Student: The target is a DUF4390 domain-containing protein from Sedimenticola: MGHRYARLGWALGLLFAALFYCRAVQADEFLIEGLEARAVEGIYLMDASIDYRFTDEALEALESGVPLTLEVHIQLRREGAWIWESDLVDARLRFQILYQALHGLYQVTDLLSGTKQHYATRKAALTALGRIRDVQLTQVERLEKGEQYRLSLRSRLDIEALPLPLRPMAYLSPAWNLSSEWSVWRLQP
The starting design is a 64-residue minibinder: EIPPWTLYLPWFIKQLKKMSREQLAEWRRMAEEDLEEVREAGDDPEAEEELEAHLEAQYDVVAQ

Predicted starting complex, target first:
């Protein structure tokens, strides 16, 4: 008597797996895989890991020599702070990835510092682009013990940084609307 | 020195061929507005040349 539903359940499982697979294949948004903060010698430092899931169109543009700029938006605020209160931290990091066809190398640039690193493969460059380490947030004494704080991080492709003729194309195509959800780390001093 | 945009222009043409007629028209309107702004500012001749080349490429795609 109970075996009738095993065939139906297996078929439904296959259907759900197929639907889930279709959604996973449409992974055209960035994923924040890690976000944390730690206190080191009187300063809170942030580490983050971002899986940059570019669309095929964006990857083709990169392989063709189009520079891609990523913005990482960092916010730190006290839990329960009012909407009109200033964030303790509200920072935007900017990174550029560029394929240099003449050299066969991917260049990753921290646009705030001007630091450049080169990678032989796209995978290595994208991994480096998404690896954020030791970002200084604030001094430990600026946070009150016993209070909870919210560290929030979001990343997006900055289409305003694209070459000028490509910006209208990026606005018209969902393939260029790439960002993560906000990821949150709760911090207790 | 080869302008950087000449390296990705073939890729751009490929993307234009994927666009609908409505998308091509909208892209052209926005690009023409940008070109007018660049010409009025007069301080970026490479941007002007780049826009002109991309507009010419779009015209060729539409003419097919």
């Amino acid at each position: 008597m109970g075996h009738r539903y095993a065939r139906l359940g297996w078929a439904l499982g296959l259907l759900f797996a197929a639907l889930f697979y279709c959604r996973a294949v449409q992974a055209d948004e960035f994923l924040i895989e890690g976000l944390e903060a730690r206190a080191v010698e009187g300063i809170y430092l942030m580490d983050a890991s971002i899986d940059y899931r570019f669309t095929d169109e964006a990857l083709e543009a990169l392989e063709s020599g189009v520079p891609l700029t990523l913005e990482v938006h960092i916010q730190l605020r006290r839990e329960g702070a009012w909407i009109w209160e200033s964030d303790l931290v509200d920072a935007r990091l900017r990174f550029q990835i560029l394929y240099q066809a003449l050299h066969g190398l991917y260049q990753v640039t921290d646009l705030l510092s001007g630091t450049k690193q080169h990678y032989a493969t796209r995978k290595a460059a994208l991994t480096a682009l998404g690896r954020i380490r030791d970002v200084q947030l604030t001094q430990v004494e600026r946070l009150e013990k016993g209070e909870q704080y919210r560290l929030s991080l979001r990343s997006r492709l900055d289409i305003e940084a694209l070459p000028l003729p490509l910006r209208p194309m990026a606005y018209l195509s969902p393939a260029w609307n790439l960002s993560s959800e906000w990821s949150v780390w709760r911090l207790q001093p | 020195e080869i302008p950087p945009w000449t390296l990705y222009l073939p890729w751009f043409i490929k993307q234009l061929k994927k666009m609908s007629r409505e998308q091509l028209a909208e892209w052209r309107r926005m690009a023409e507005e940008d070109l007018e702004e660049v010409r009025e500012a007069g301080d970026d001749p490479e941007a002007e040349e780049e826009l002109e080349a991309h507009l010419e490429a779009q015209y060729d795609v539409v003419a097919q």
How does it sit?

Tutor: Every structure and outcome here is computed rather than measured. In the binder's first helix, Tyr8, Trp11 and Phe12 cover a patch around target Ala61, Val66, Leu166 and Met169, while Lys14 forms a salt bridge with target Glu60. In the second, Trp27 hydrogen-bonds to the backbone of target Pro165. In the third, Glu50, Leu51 and His54 rest against that proline.

Student: Is the variant with tryptophan 11 to tyrosine and histidine 54 to tryptophan worth synthesizing for tighter binding?

Tutor: No, it is predicted to bind far worse. Binder Trp11 normally spans target Ala61, Val66, Met169 and Trp176, and His54 meets target Pro165. The variant cannot be placed reliably, so neither substitution can be singled out.

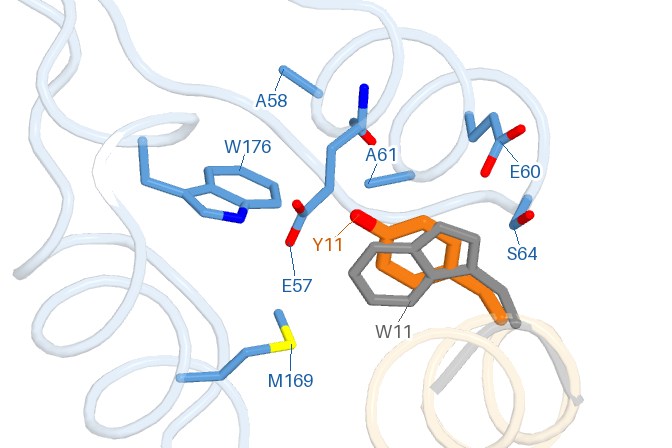
Tryptophan 11 to tyrosine, overlaid on the earlier pose, with the old side chain gray, the new orange, and target residues including Ala61 and Trp176 blue. These views use one predicted model apiece and draw its polar contacts as dashes; a bond that most other predictions lack is treated as absent in the text.

Student: What do tryptophan 11 to glutamate and methionine 30 to tyrosine do to affinity?

Tutor: They sharply reduce predicted affinity, and no dependable pose emerges. Burying a charge in Trp11's largely nonpolar site is probably costly, though replacing binder Met30 against target Pro168 and Leu172 may also hurt.

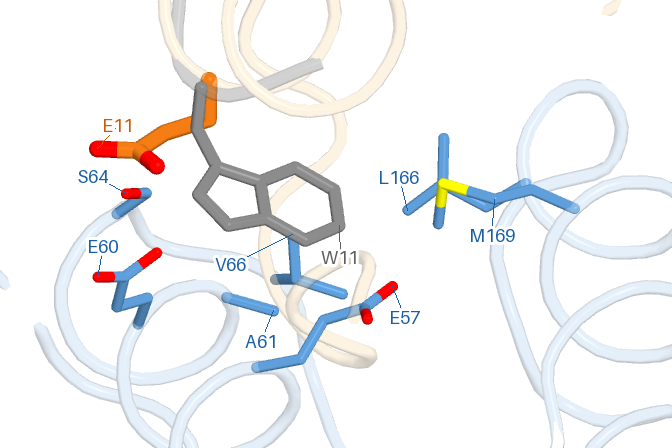
Tryptophan 11 to glutamate, overlaid on the earlier pose near target Glu60, Val66 and Leu166.

Student: What is the net effect of phenylalanine 12 to asparagine with aspartate 34 to alanine?

Tutor: A net loss in modelled binding. The smaller, polar Asn12 keeps target Leu166 but loses Met169, and Ala34 lets go of target Leu164. Reduced nonpolar coverage is a plausible cause.

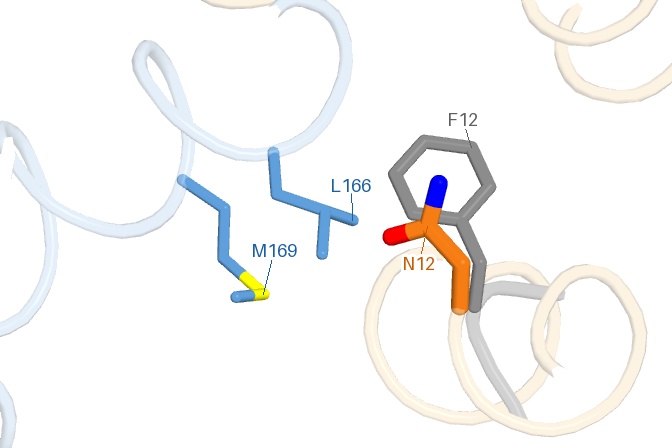
Phenylalanine 12 to asparagine near target Leu166 and Met169, with the old binder overlaid on the new pose.

Student: Do lysine 14 to glutamine and lysine 18 to arginine leave binding better or worse?

Tutor: Neither; predicted binding is about equal. Gln14 gives up the salt bridge to target Glu60, and Arg18 forms one where Lys18 only grazed it. One positive charge seems to stand in for another.

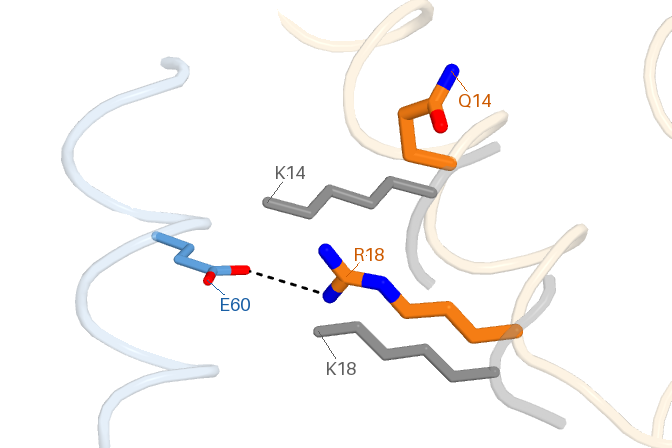
Lysine 14 to glutamine and lysine 18 to arginine beside target Glu60.

Student: Would methionine 19 to phenylalanine with methionine 30 to isoleucine bind weaker or stronger?

Tutor: Probably neither, by the prediction. Phe19, in a binder loop, keeps target Met169 and adds Leu172, while Ile30 keeps target Pro168 and drops Leu172. The two may cancel.

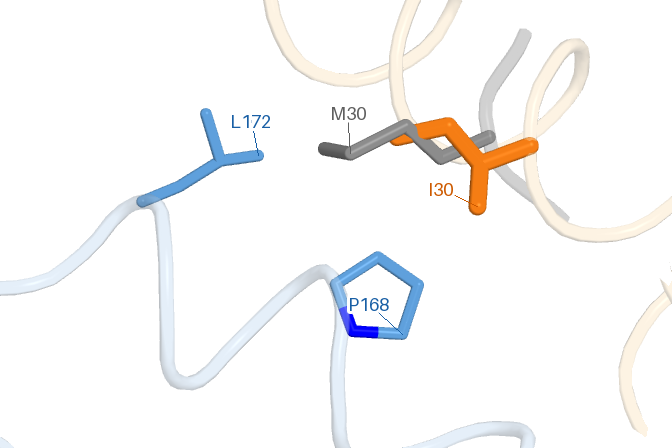
Methionine 30 to isoleucine beside target Pro168 and Leu172.

Student: Is leucine 7 to isoleucine with leucine 51 to lysine worth making?

Tutor: No, expected binding is far worse. Position 7 stays at the fringe, but Lys51 loses leucine's hold on target Leu164 and Pro165, a nonpolar surface that probably suits a charge poorly. Binder Lys14 also loses its salt bridge, suggesting a wider shift.

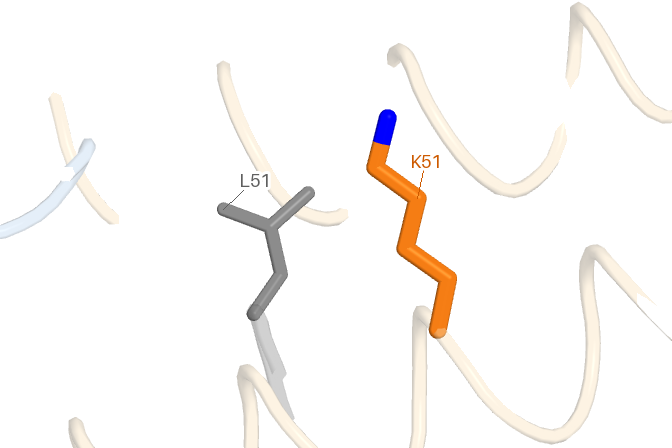
Leucine 51 to lysine, with the old binder overlaid on the new pose.

Student: How do aspartate 34 to alanine and glutamate 50 to isoleucine affect affinity?

Tutor: They leave predicted affinity about where it is. Ala34 again loses target Leu164, and Ile50 meets target Pro165 as glutamate does. This hints that Asn12 was the costlier substitution earlier, unless Ile50 compensates here.

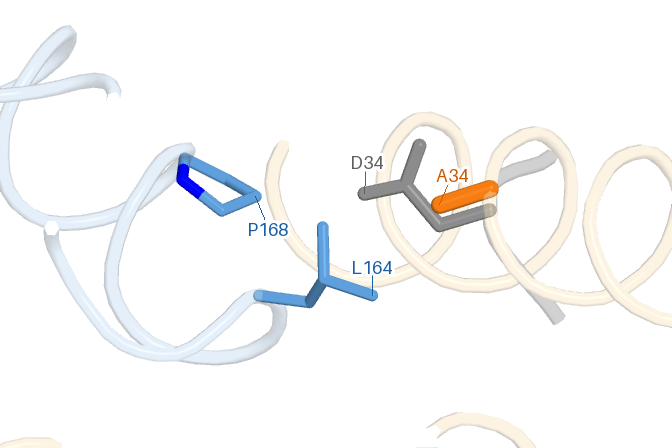
Aspartate 34 to alanine near target Leu164 and Pro168.

Student: What is the net effect of glutamate 26 to tryptophan and histidine 54 to tryptophan?

Tutor: A large predicted loss. The original residues touch target Leu172 and Pro165 respectively, but the variant has no trustworthy placement. Both variants containing Trp54 fare badly, so its bulk is suspect, although it is not tested alone.

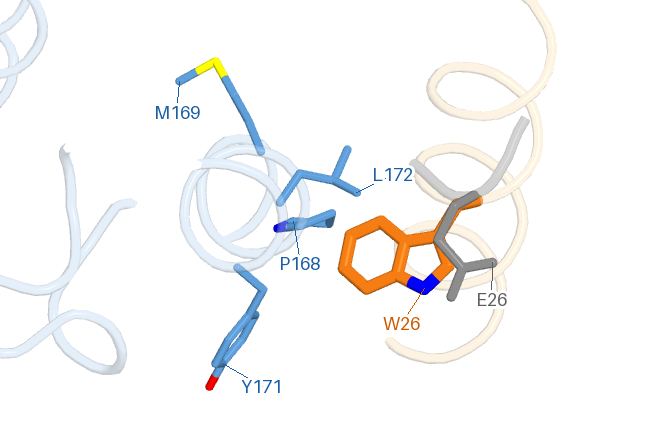
Glutamate 26 to tryptophan near target Tyr171 and Leu172.

Student: Is binding better or worse with tyrosine 8 to phenylalanine and histidine 54 to tyrosine?

Tutor: Worse, as modelled. Lacking the hydroxyl, Phe8 trades target Ser64 and Leu166 for Gly65 and Pro67, while Tyr54 stays on target Pro165. Either the shifted ring at 8 or the larger one at 54 could be responsible.

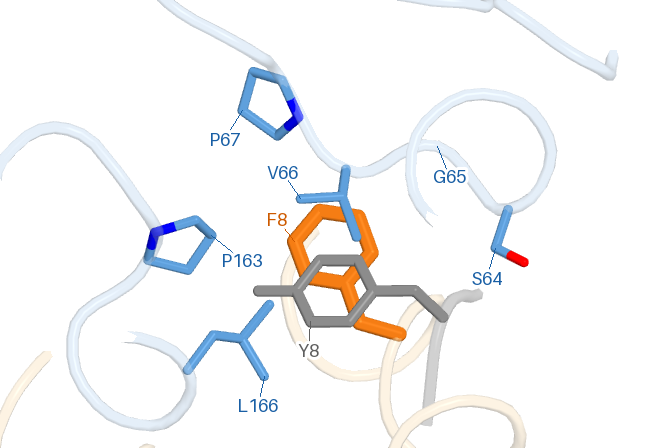
Tyrosine 8 to phenylalanine among target Ser64, Val66, Pro67 and Leu166.

Student: Would leucine 7 to valine with tryptophan 11 to phenylalanine bind weaker or stronger than the baseline, still the starting design?

Tutor: Stronger, the prediction says, and both substitutions enter the baseline. Val7 remains peripheral. Phe11 keeps target Glu60, Ala61, Ser64, Leu166 and Met169 while losing Val66 and Trp176, and binder Gln15 now reaches target Glu57. A compact aromatic ring may let the helix settle better, but Val7 could contribute.

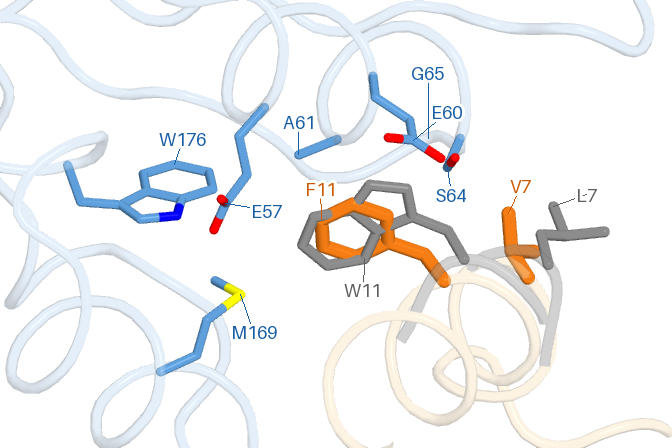
Tryptophan 11 to phenylalanine and leucine 7 to valine near target Ala61, Ser64 and Gly65.

Student: On that baseline, are phenylalanine 12 to tyrosine and alanine 31 to leucine worth synthesizing?

Tutor: Probably not; computed binding looks unchanged. Leu31 lies against target Pro165 and Pro168, where alanine makes little contact, but Tyr12 loses target Pro165 and keeps only Leu166. The gain may offset the loss.

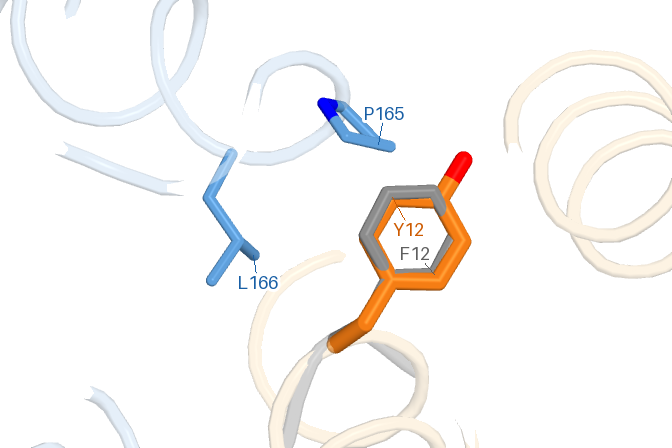
Phenylalanine 12 to tyrosine beside target Pro165 and Leu166.

Student: What do aspartate 34 to methionine and alanine 57 to valine do to affinity?

Tutor: They raise predicted affinity, and both join the baseline. Asp34 meets only target Leu164, whereas the longer, uncharged Met34 also reaches target Arg167 and Pro168, which plausibly helps. Position 57 makes no lasting target contact before or after, though valine could act within the binder.

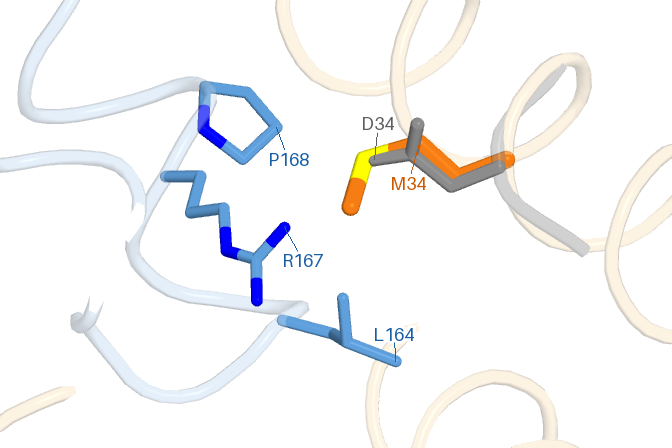
Aspartate 34 to methionine beside target Leu164, Arg167 and Pro168.

Student: What is the net effect of proline 4 to serine and glutamine 15 to arginine?

Tutor: Essentially none is predicted. Position 4 stays off the interface. Arg15 keeps glutamine's contacts and adds salt bridges to target Glu57 and Glu60, but binder Lys18 loses the bridge to Glu60 that it makes in this baseline. The positive charges may be competing.

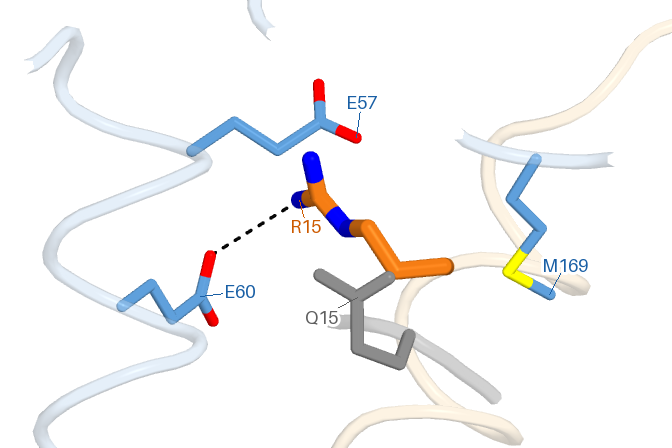
Glutamine 15 to arginine near target Glu57, Glu60 and Met169.

Student: Do phenylalanine 11 to leucine and lysine 14 to tyrosine leave binding better or worse?

Tutor: Far worse, by the prediction. Leu11 no longer reaches target Leu166. Tyr14 touches target Glu60 but cannot form a salt bridge, and binder Lys18 loses its bridge too. Lost packing and lost charge pairing may both count.

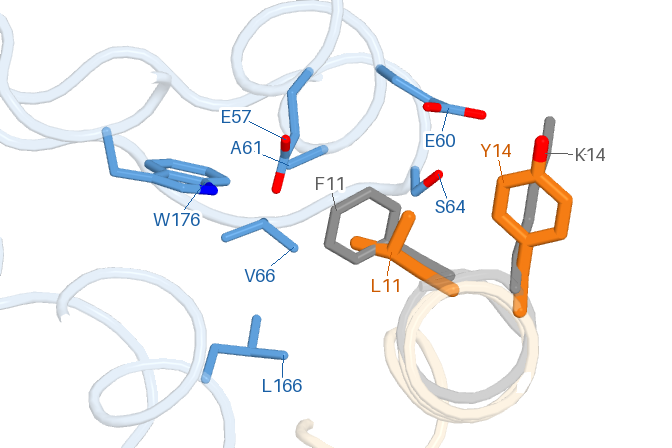
Phenylalanine 11 to leucine and lysine 14 to tyrosine near target Glu60, Ala61 and Leu166.

Student: Would tyrosine 8 to leucine with alanine 47 to leucine bind weaker or stronger?

Tutor: It is expected to be weaker. Leu8 keeps target Val66 and picks up Gly65, but loses Pro163 and Leu166. Leu47 makes fuller contact with target Leu164 than alanine does, apparently without making up the difference.

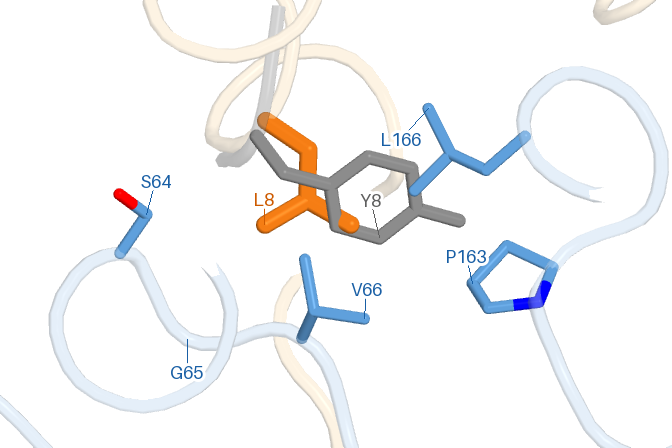
Tyrosine 8 to leucine among target Gly65, Val66, Pro163 and Leu166.

Student: Which design is best overall?

Tutor: The one combining leucine 7 to valine, tryptophan 11 to phenylalanine, aspartate 34 to methionine and alanine 57 to valine. It is predicted to bind far better than the start, with a confidently modelled interface.
Its sequence is: EIPPWTVYLPFFIKQLKKMSREQLAEWRRMAEEMLEEVREAGDDPEAEEELEAHLEVQYDVVAQ

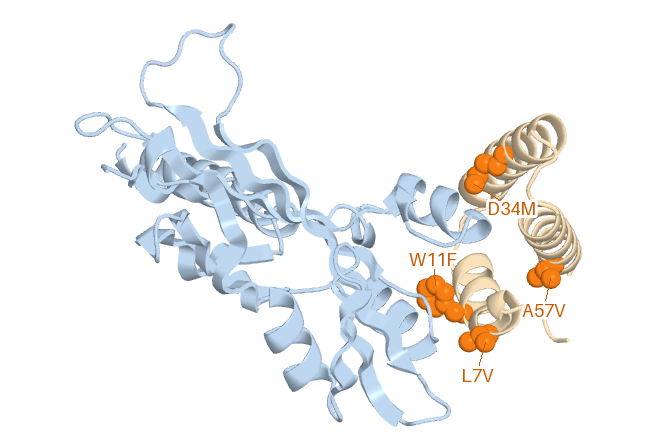
The final complex, with the target pale blue, the binder pale orange and side chains that differ from the start as orange spheres.

Student: So what does this target want from a binder?

Tutor: The predictions favor nonpolar coverage of target Val66 and the stretch from Pro163 to Leu172, with a positive charge beside Glu60. Substitutions come in pairs here, so preferences at single positions are inferences.

On the binder's first helix, that means tyrosine at 8 reaching target Pro163 and Leu166, phenylalanine at 11, an aromatic ring at 12, and lysine or arginine around 14, 15 or 18. On the second, Trp27, never varied, supplies the backbone hydrogen bond, while nonpolar residues at 30 and 34, notably the long Met34, cover target Pro168. On the third, Leu51 and His54 sit against target Pro165.

The predictions disfavor variants with a charge at binder position 11 or 51, leucine at 8 or 11, a small polar residue at 12, a larger ring at 54, or no salt bridge to target Glu60.